The target is a bacterial DUF5679 domain-containing protein: MIKKILAPVQAWILLQGKCVGCGRNLSGAKKVEISGSLQKVICRCSRIYVFDKRRGRYHRATFEEAGYGKN

The starting binder is an antibody Fv: VH: QVQLVQSGAEVKETGESLNISCKVSGNSKTVNIISWVRQMPGNGLEWMGRININIFYINYRPSFQGHVTISADKSTSTAYLQWRSLKASDTAMYYCARLPVEFESDGEIFGGFDIWGQGTMVTVSS VL: EIVMTQSPLTLPVTPGAPASISCRSSQSLLESDGYNALDWYLQKPGQSPQLLIYLASNRASGVPDRFSGSGSGTDFTLKISRVEAEDVGVYYCMQHRDLSDFGQGTRLEIK

The site spans the target's N-terminal residues, the Cys19–Arg24 loop, the Ile42–Ile48 stretch and Arg60–Tyr68. Numbering runs sequentially along each chain; binder residues are marked VH or VL, and unmarked residues are the target's. All structures here are models, and the binding outcomes are computed from them rather than measured. Each variant is compared with the working design, the best so far.

How does VH Ile55Val + VH Tyr57Leu + VL Asp33Lys bind compared with the starting design? VH Ile55 rests on Ile42 and Tyr68, VH Tyr57 on Lys30 and Ile42, and VL Asp33 pairs with Arg47. The variant is predicted to bind more weakly, with no reliable pose. Smaller side chains and a positive charge facing Arg47 could both contribute.

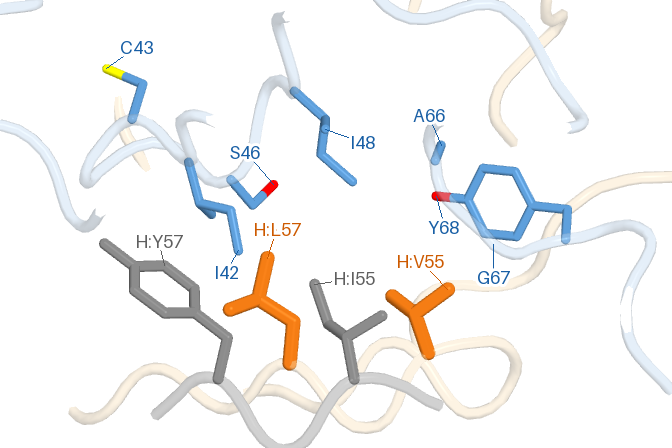
VH Tyr57Leu and VH Ile55Val near Ile42 and Tyr68, with old side chains gray, new ones orange and target residues blue. Here and below, any dashes link polar atoms that lie close in one sampled model; the text goes by what most predictions agree on, which may be fewer bonds.

Does VL Ser32Val outperform the starting design? The serine hydrogen-bonds to Gln10 and the Val20 backbone. Yes, it is predicted to, and it becomes the working design. Valine lies against Gly21, Cys22 and Gly23, and both it and VL Asp33 form backbone hydrogen bonds with Gly21. Glycines leave this loop's backbone exposed, which probably suits a snug nonpolar neighbor, even though a VH Glu104–Lys3 salt bridge is lost.

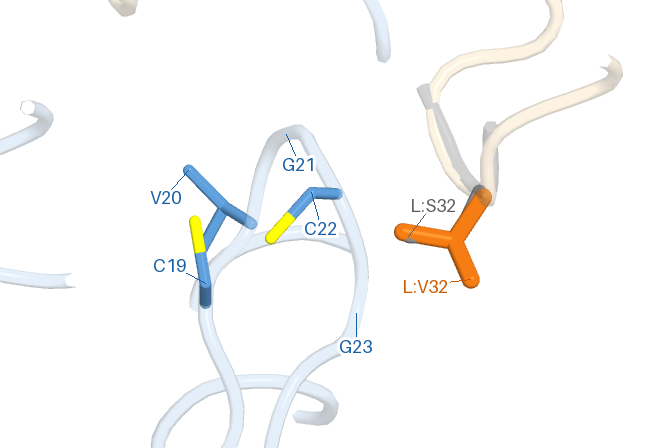
VL Ser32Val beside Cys19–Gly23, with the old binder laid onto the new pose.

What does VL Val32Ser + VL Asp33Asn + VL Asp98Ser do? VL Val32 and VL Asp33 hold Gly21, while VL Asp33 pairs with Arg47 and VL Asp98 with Arg24 and Arg44. The variant is expected to underperform badly. The Gly21 backbone bonds vanish, and VL Ser98 keeps only a hydrogen bond to Arg24. Undoing the valine and neutralizing two acids that face arginines are both plausible costs.

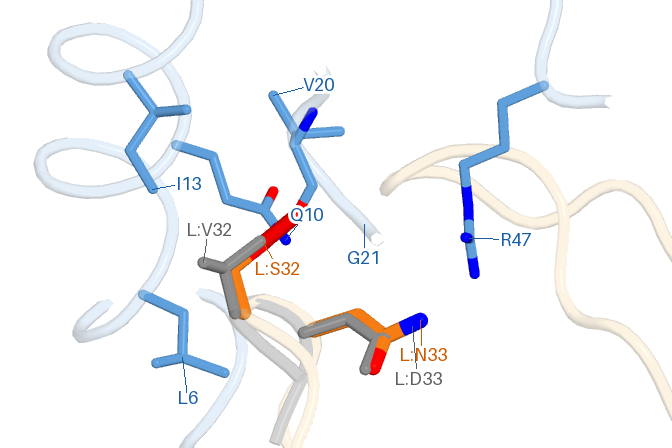
VL Val32Ser and VL Asp33Asn near Gln10, Val20 and Arg47, with the old binder laid onto the new pose.

How does VH Tyr57Ser + VL Val32Leu + VL Tyr35Asn compare? VH Tyr57 covers Lys30 and Ile42, VL Val32 the Gly21 loop, and VL Tyr35 bonds to the Lys3 backbone. Predicted binding is about the same, so the working design stays. Serine only grazes Ile42, but leucine keeps the Gly21 bond and reaches Ile13, and asparagine still bonds to Lys3. Gains and losses may cancel.

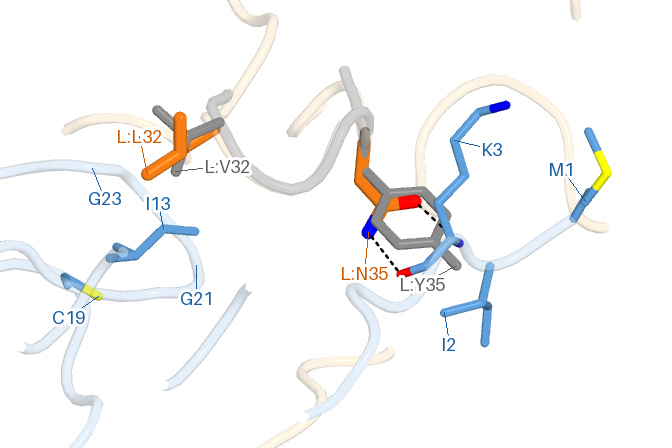
VL Val32Leu and VL Tyr35Asn near Lys3, Ile13 and Gly21.

Is VH Asn54Arg + VH Asp106Thr + VH Gly107Pro an improvement? VH Asn54 touches Tyr68, VH Asp106 pairs with Lys4 and bonds through its backbone to Gln10 and Arg60, and VH Gly107 brushes Arg60. Yes, the prediction favors it, and all three substitutions are kept. Arginine bonds to the Tyr68 backbone, threonine gives up the salt bridge but packs against Arg60, and proline settles on Val20 and Gly21. Proline may also stiffen CDR-H3, though the credit cannot be divided.

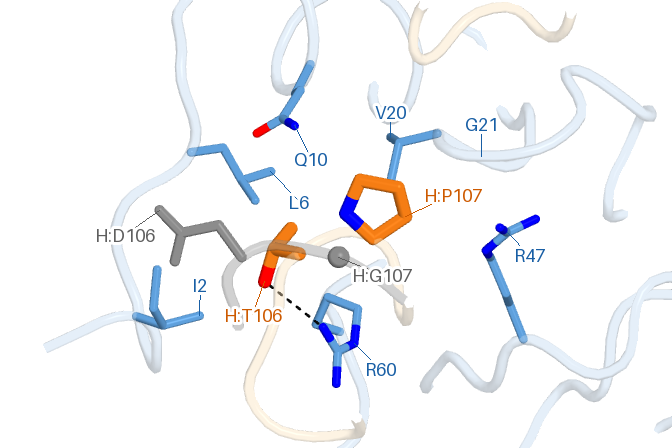
VH Asp106Thr and VH Gly107Pro near Gln10, Val20, Gly21 and Arg60.

What is the effect of VH Ile55Leu + VH Tyr57Phe + VL Arg97Trp? VH Ile55 touches Tyr68, VH Tyr57 touches Lys30 and Ile42 and now bonds to the Cys43 backbone, and VL Arg97 makes a backbone bond to Arg24. The variant is modelled as far weaker. Leucine still covers Tyr68, but phenylalanine retains only Ile42, and tryptophan merely leans on Arg24. The lost hydrogen bonds may be responsible.

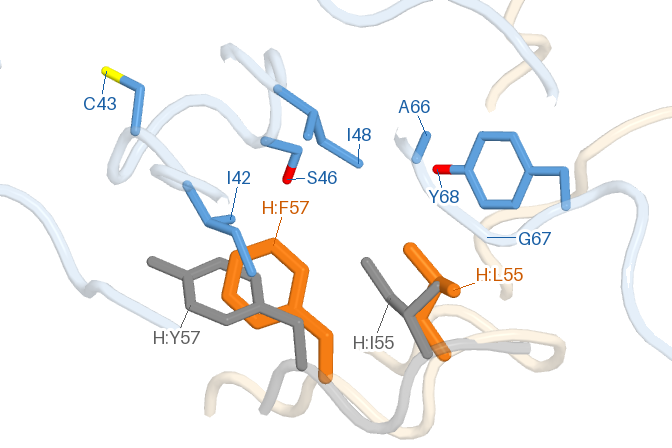
VH Tyr57Phe and VH Ile55Leu near Ile42, Cys43 and Tyr68.

How does VH Pro100Asp + VH Ser105His + VL Asp33Trp + VL Ser100Ala bind? VH Ser105 makes a backbone bond to Arg60, VL Asp33 holds Gly21 and Arg47, and neither position 100 has a lasting target contact. It is predicted to bind more tightly and becomes the working design. Histidine keeps the Arg60 bond, bonds to the Ile2 backbone and touches Lys4. Tryptophan keeps the Gly21 bond and covers Ile2 and Ile5, while both positions 100 stay uninvolved. Burying the hydrophobic N-terminus plausibly repays the lost Arg47 salt bridge, although no substitution is isolated.

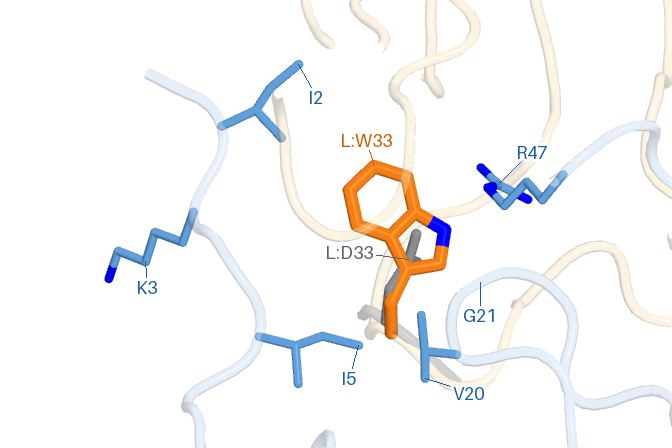
VL Asp33Trp among Ile2, Ile5, Gly21 and Arg47.

Does VH Asn32Trp + VH Ile33Leu + VH Phe110Leu + VL Tyr35Ile do better? VH Asn32 has no regular contact, VH Ile33 skims Ser46, VH Phe110 lies across Cys45–Arg47, and VL Tyr35 holds Ile2 and Lys3. No, it is predicted to do much worse. VH Leu33 packs against Ser46, but VH Leu110 hardly reaches the target, and the other two make no stable contact. Losing two well-placed aromatic rings is a likely cause.

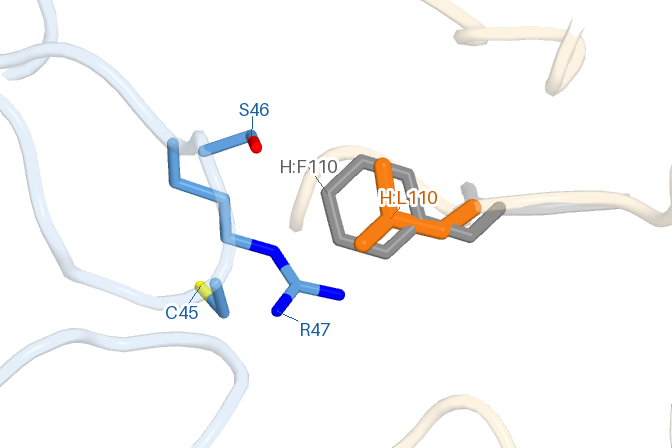
VH Phe110Leu beside Cys45, Ser46 and Arg47.

How does VH Asn52Val affect binding? The asparagine hydrogen-bonds to Tyr68. Predicted binding falls sharply, and no dependable pose emerges. Valine is similar in size but its side chain cannot hydrogen-bond, suggesting that this spot needs a polar partner.

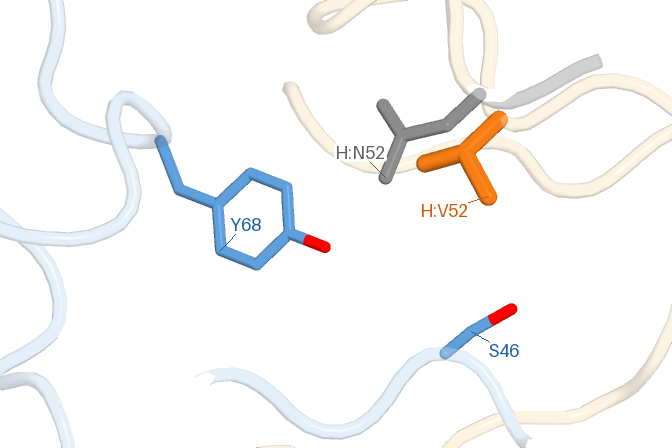
VH Asn52Val near Ser46 and Tyr68.

How does VH Tyr57Trp compare with the working design? The tyrosine lies on Lys30 and Ile42. The variant is expected to bind far more weakly, and its placement is uncertain. Since serine was tolerated here alongside other substitutions, excess bulk seems likelier than any strict need for tyrosine.

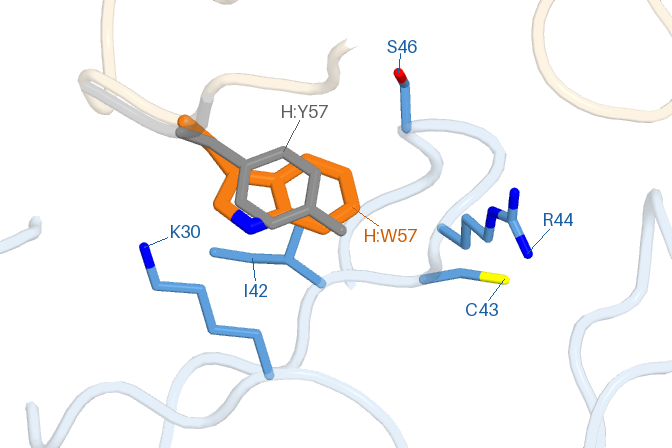
VH Tyr57Trp near Lys30, Ile42 and Cys43.

Does VH Tyr57Phe + VH Glu108Gly + VH Phe110Glu + VL Trp33Asp come out ahead? VH Tyr57 covers Lys30 and Ile42, VH Glu108 engages Arg47, Ile48 and Arg60, VH Phe110 covers Cys45–Arg47, and VL Trp33 covers Ile2, Ile5 and Gly21. No, it is predicted to fall far behind, without a trustworthy pose. Removing two large nonpolar surfaces and the Arg60 salt bridge together may be too much.

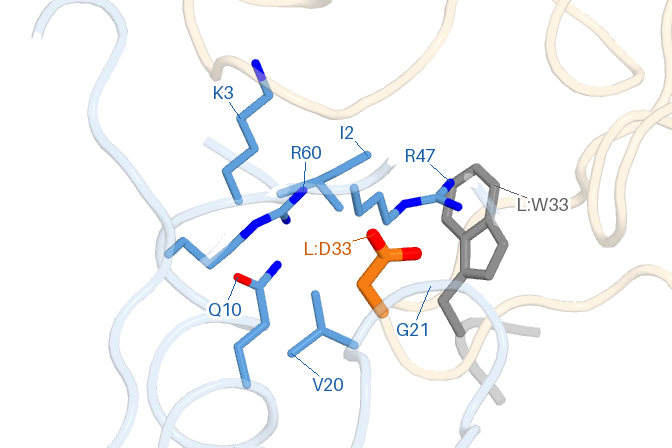
VL Trp33Asp near Ile2, Gly21 and Arg47.

What does VH Ile109Val do? The isoleucine packs against Ile2. The variant is predicted to underperform. Valine still touches Ile2, though VH Glu108 stops packing against Arg60. One carbon fewer may loosen the fit, but the contacts explain little.

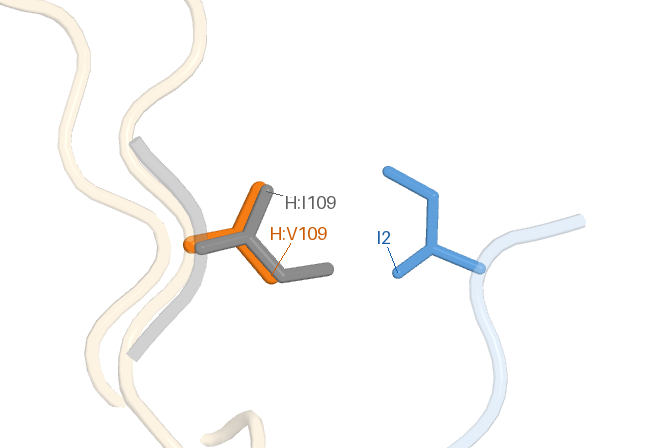
VH Ile109Val beside Ile2.

How does VH Arg50Gly + VH Phe110Tyr + VL Tyr54Ser bind? VH Arg50 bonds to the Arg44 backbone, VH Phe110 covers Cys45–Arg47, and the framework residue VL Tyr54 touches Ile2. Modelled binding is much weaker, with no settled pose. Glycine cannot supply that side-chain bond, serine offers Ile2 little surface, and the added hydroxyl at VH 110 may crowd its neighbors.

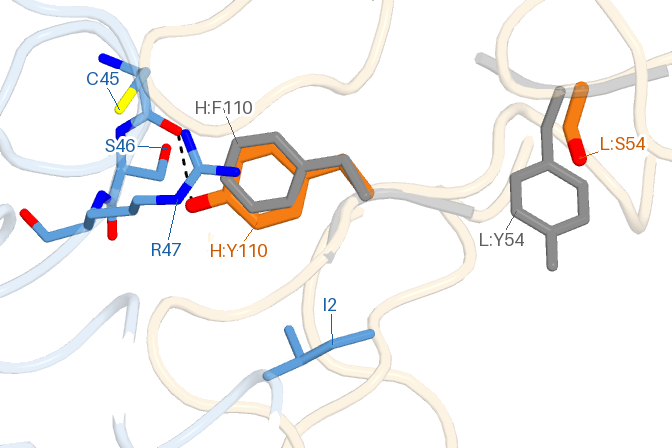
VH Phe110Tyr and VL Tyr54Ser near Ile2 and Cys45–Arg47.

Is VH Asn32Leu + VH Arg50Glu + VH Glu108Gln + VL Asp98Gln an advance? VH Asn32 has no lasting contact, VH Arg50 bonds to the Arg44 backbone, VH Glu108 pairs with Arg60, and VL Asp98 with Arg24 and Arg44. No, it is predicted to be far worse, and no clear pose forms. Glutamines cannot make salt bridges, and glutamate cannot donate a hydrogen bond as arginine does, so several losses probably add up.

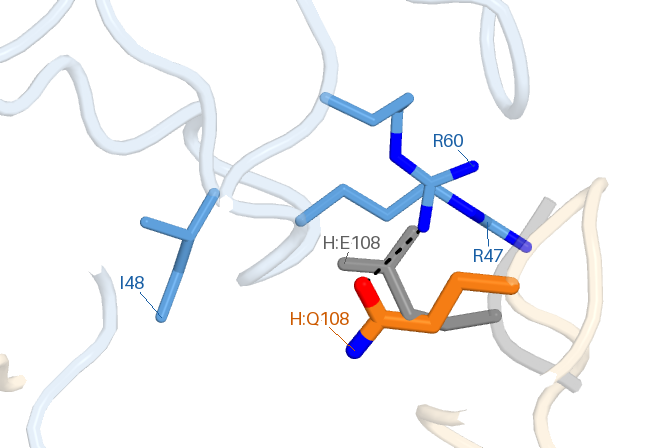
VH Glu108Gln near Arg47, Ile48 and Arg60.

What follows from VH Phe103Tyr + VH His105Arg + VH Thr106Tyr + VL Asp98Glu? VH Phe103 nestles among Thr62, Phe63, Ala66 and Tyr68, VH His105 and VH Thr106 link the N-terminus to Arg60, and VL Asp98 pairs with Arg24 and Arg44. A large drop in binding is predicted, with no credible pose. Every replacement is bigger, so crowding is plausible, as is repulsion between the new arginine and Lys4 or Arg60.

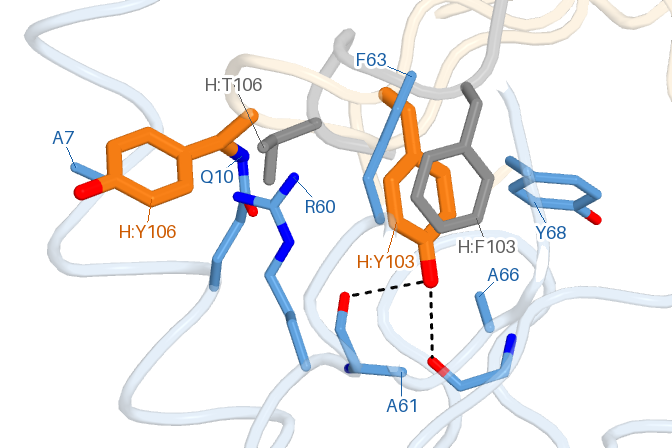
VH Phe103Tyr and VH Thr106Tyr near Gln10, Arg60, Phe63 and Tyr68.

How does VL Arg97Trp bind on its own? The arginine bonds to the Cys22 backbone and, through its own backbone, to Arg24, whose like charge sits close by. Binding is predicted to be far weaker. Tryptophan keeps the Arg24 bond and packs there, but the Cys22 bond goes, as does VL Val32's contact with Val20. Arginine's fit against this loop apparently outweighs the repulsion, and this substitution may have hurt the earlier variant containing it too.

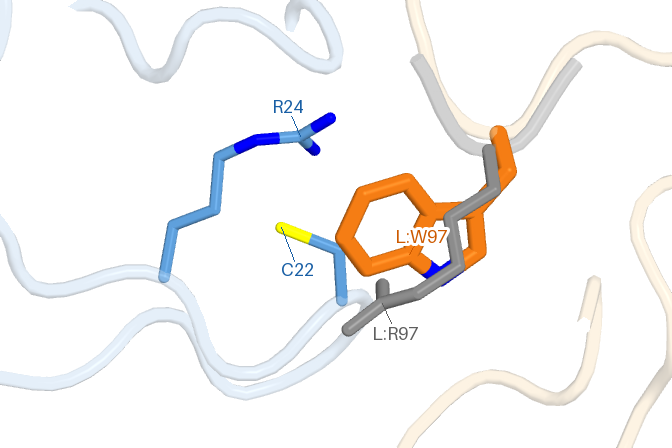
VL Arg97Trp beside Cys22 and Arg24.

Does VH Pro107Asp beat the working design? The proline sits among Ile5, Val20, Gly21 and Arg47. No, it is expected to do much worse, and its pose cannot be pinned down. Despite the nearby arginine, this pocket is largely nonpolar, so aspartate probably buries a charge while sacrificing proline's rigidity.

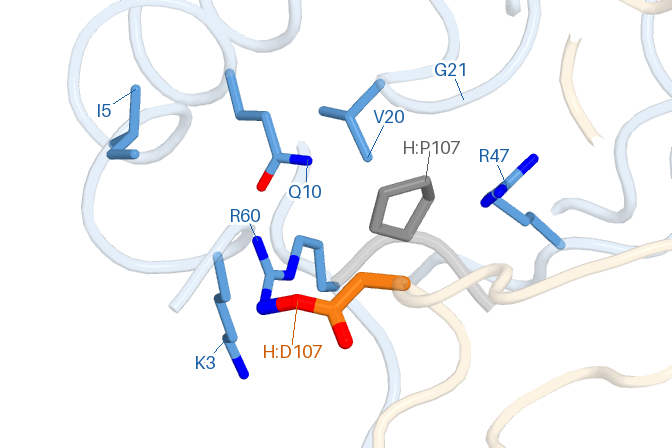
VH Pro107Asp among Ile5, Val20, Gly21 and Arg47.

How does VH Tyr57Phe + VH Phe110Glu + VL Trp33Asn + VL Leu99Asp fare? VH Tyr57 packs against Lys30 and Ile42, VH Phe110 against Cys45–Arg47, VL Trp33 against Ile2, Ile5 and Gly21, and VL Leu99 against Arg44. It is predicted to underperform by a wide margin. The new acids do form salt bridges with Arg47 and Arg44, and VH Phe57 keeps its packing. However, the pose shifts, VL Asn33 holds only Val20, and the bonds from VH Arg50 to Arg44 and VH Phe103 to Arg60 break. Added charge pairs seem a poor exchange for close packing.

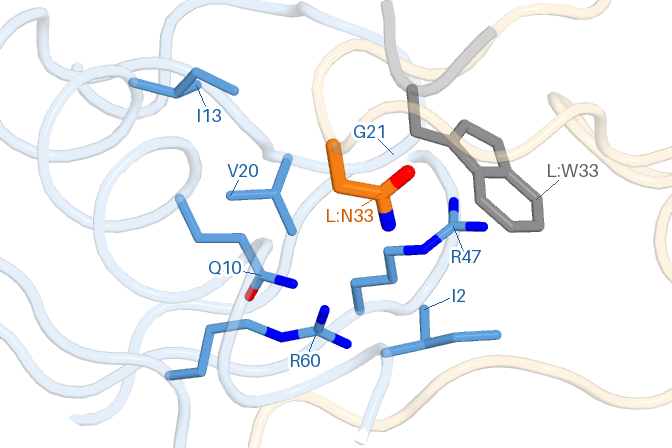
VL Trp33Asn near Ile2, Val20 and Gly21.

The best design carries VH Asn54Arg + VH Pro100Asp + VH Ser105His + VH Asp106Thr + VH Gly107Pro + VL Ser32Val + VL Asp33Trp + VL Ser100Ala. It is predicted to bind far better than the start, with a confidently modelled interface.

Its sequence is: VH: QVQLVQSGAEVKETGESLNISCKVSGNSKTVNIISWVRQMPGNGLEWMGRINIRIFYINYRPSFQGHVTISADKSTSTAYLQWRSLKASDTAMYYCARLDVEFEHTPEIFGGFDIWGQGTMVTVSS VL: EIVMTQSPLTLPVTPGAPASISCRSSQSLLEVWGYNALDWYLQKPGQSPQLLIYLASNRASGVPDRFSGSGSGTDFTLKISRVEAEDVGVYYCMQHRDLADFGQGTRLEIK

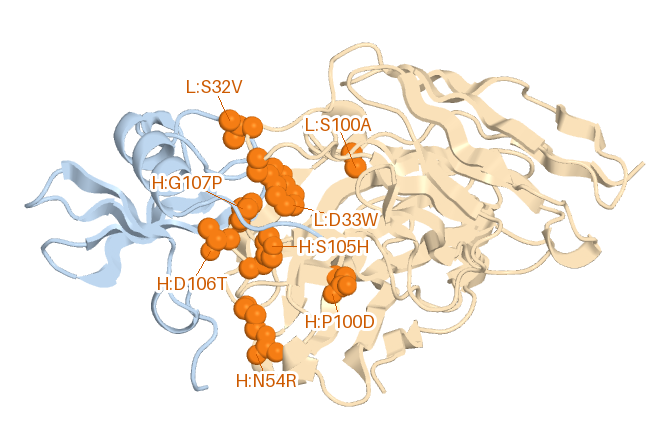
The whole final complex, with the target pale blue, the binder pale orange and side chains that differ from the start as orange spheres.

The predictions favor nonpolar cover for the target's N-terminus and Val20–Gly23 loop, backed by backbone hydrogen bonds. Single substitutions support valine at VL 32, proline at VH 107 and isoleucine at VH 109. They also support asparagine at VH 52 to bond with Tyr68, and arginine at VL 97 to bond with Cys22.

Combined substitutions give less certain support to tryptophan at VL 33 over Ile2 and Ile5, histidine and threonine at VH 105 and 106, phenylalanines at VH 103 and 110, and arginine at VH 50. The same goes for the acids at VH 108 and VL 98, which pair with the target's arginines.

The predictions disfavor extra bulk at VH 57, replacing those hydrogen-bonding side chains with nonpolar ones, and putting acids into packing positions simply because the target is rich in positive charge.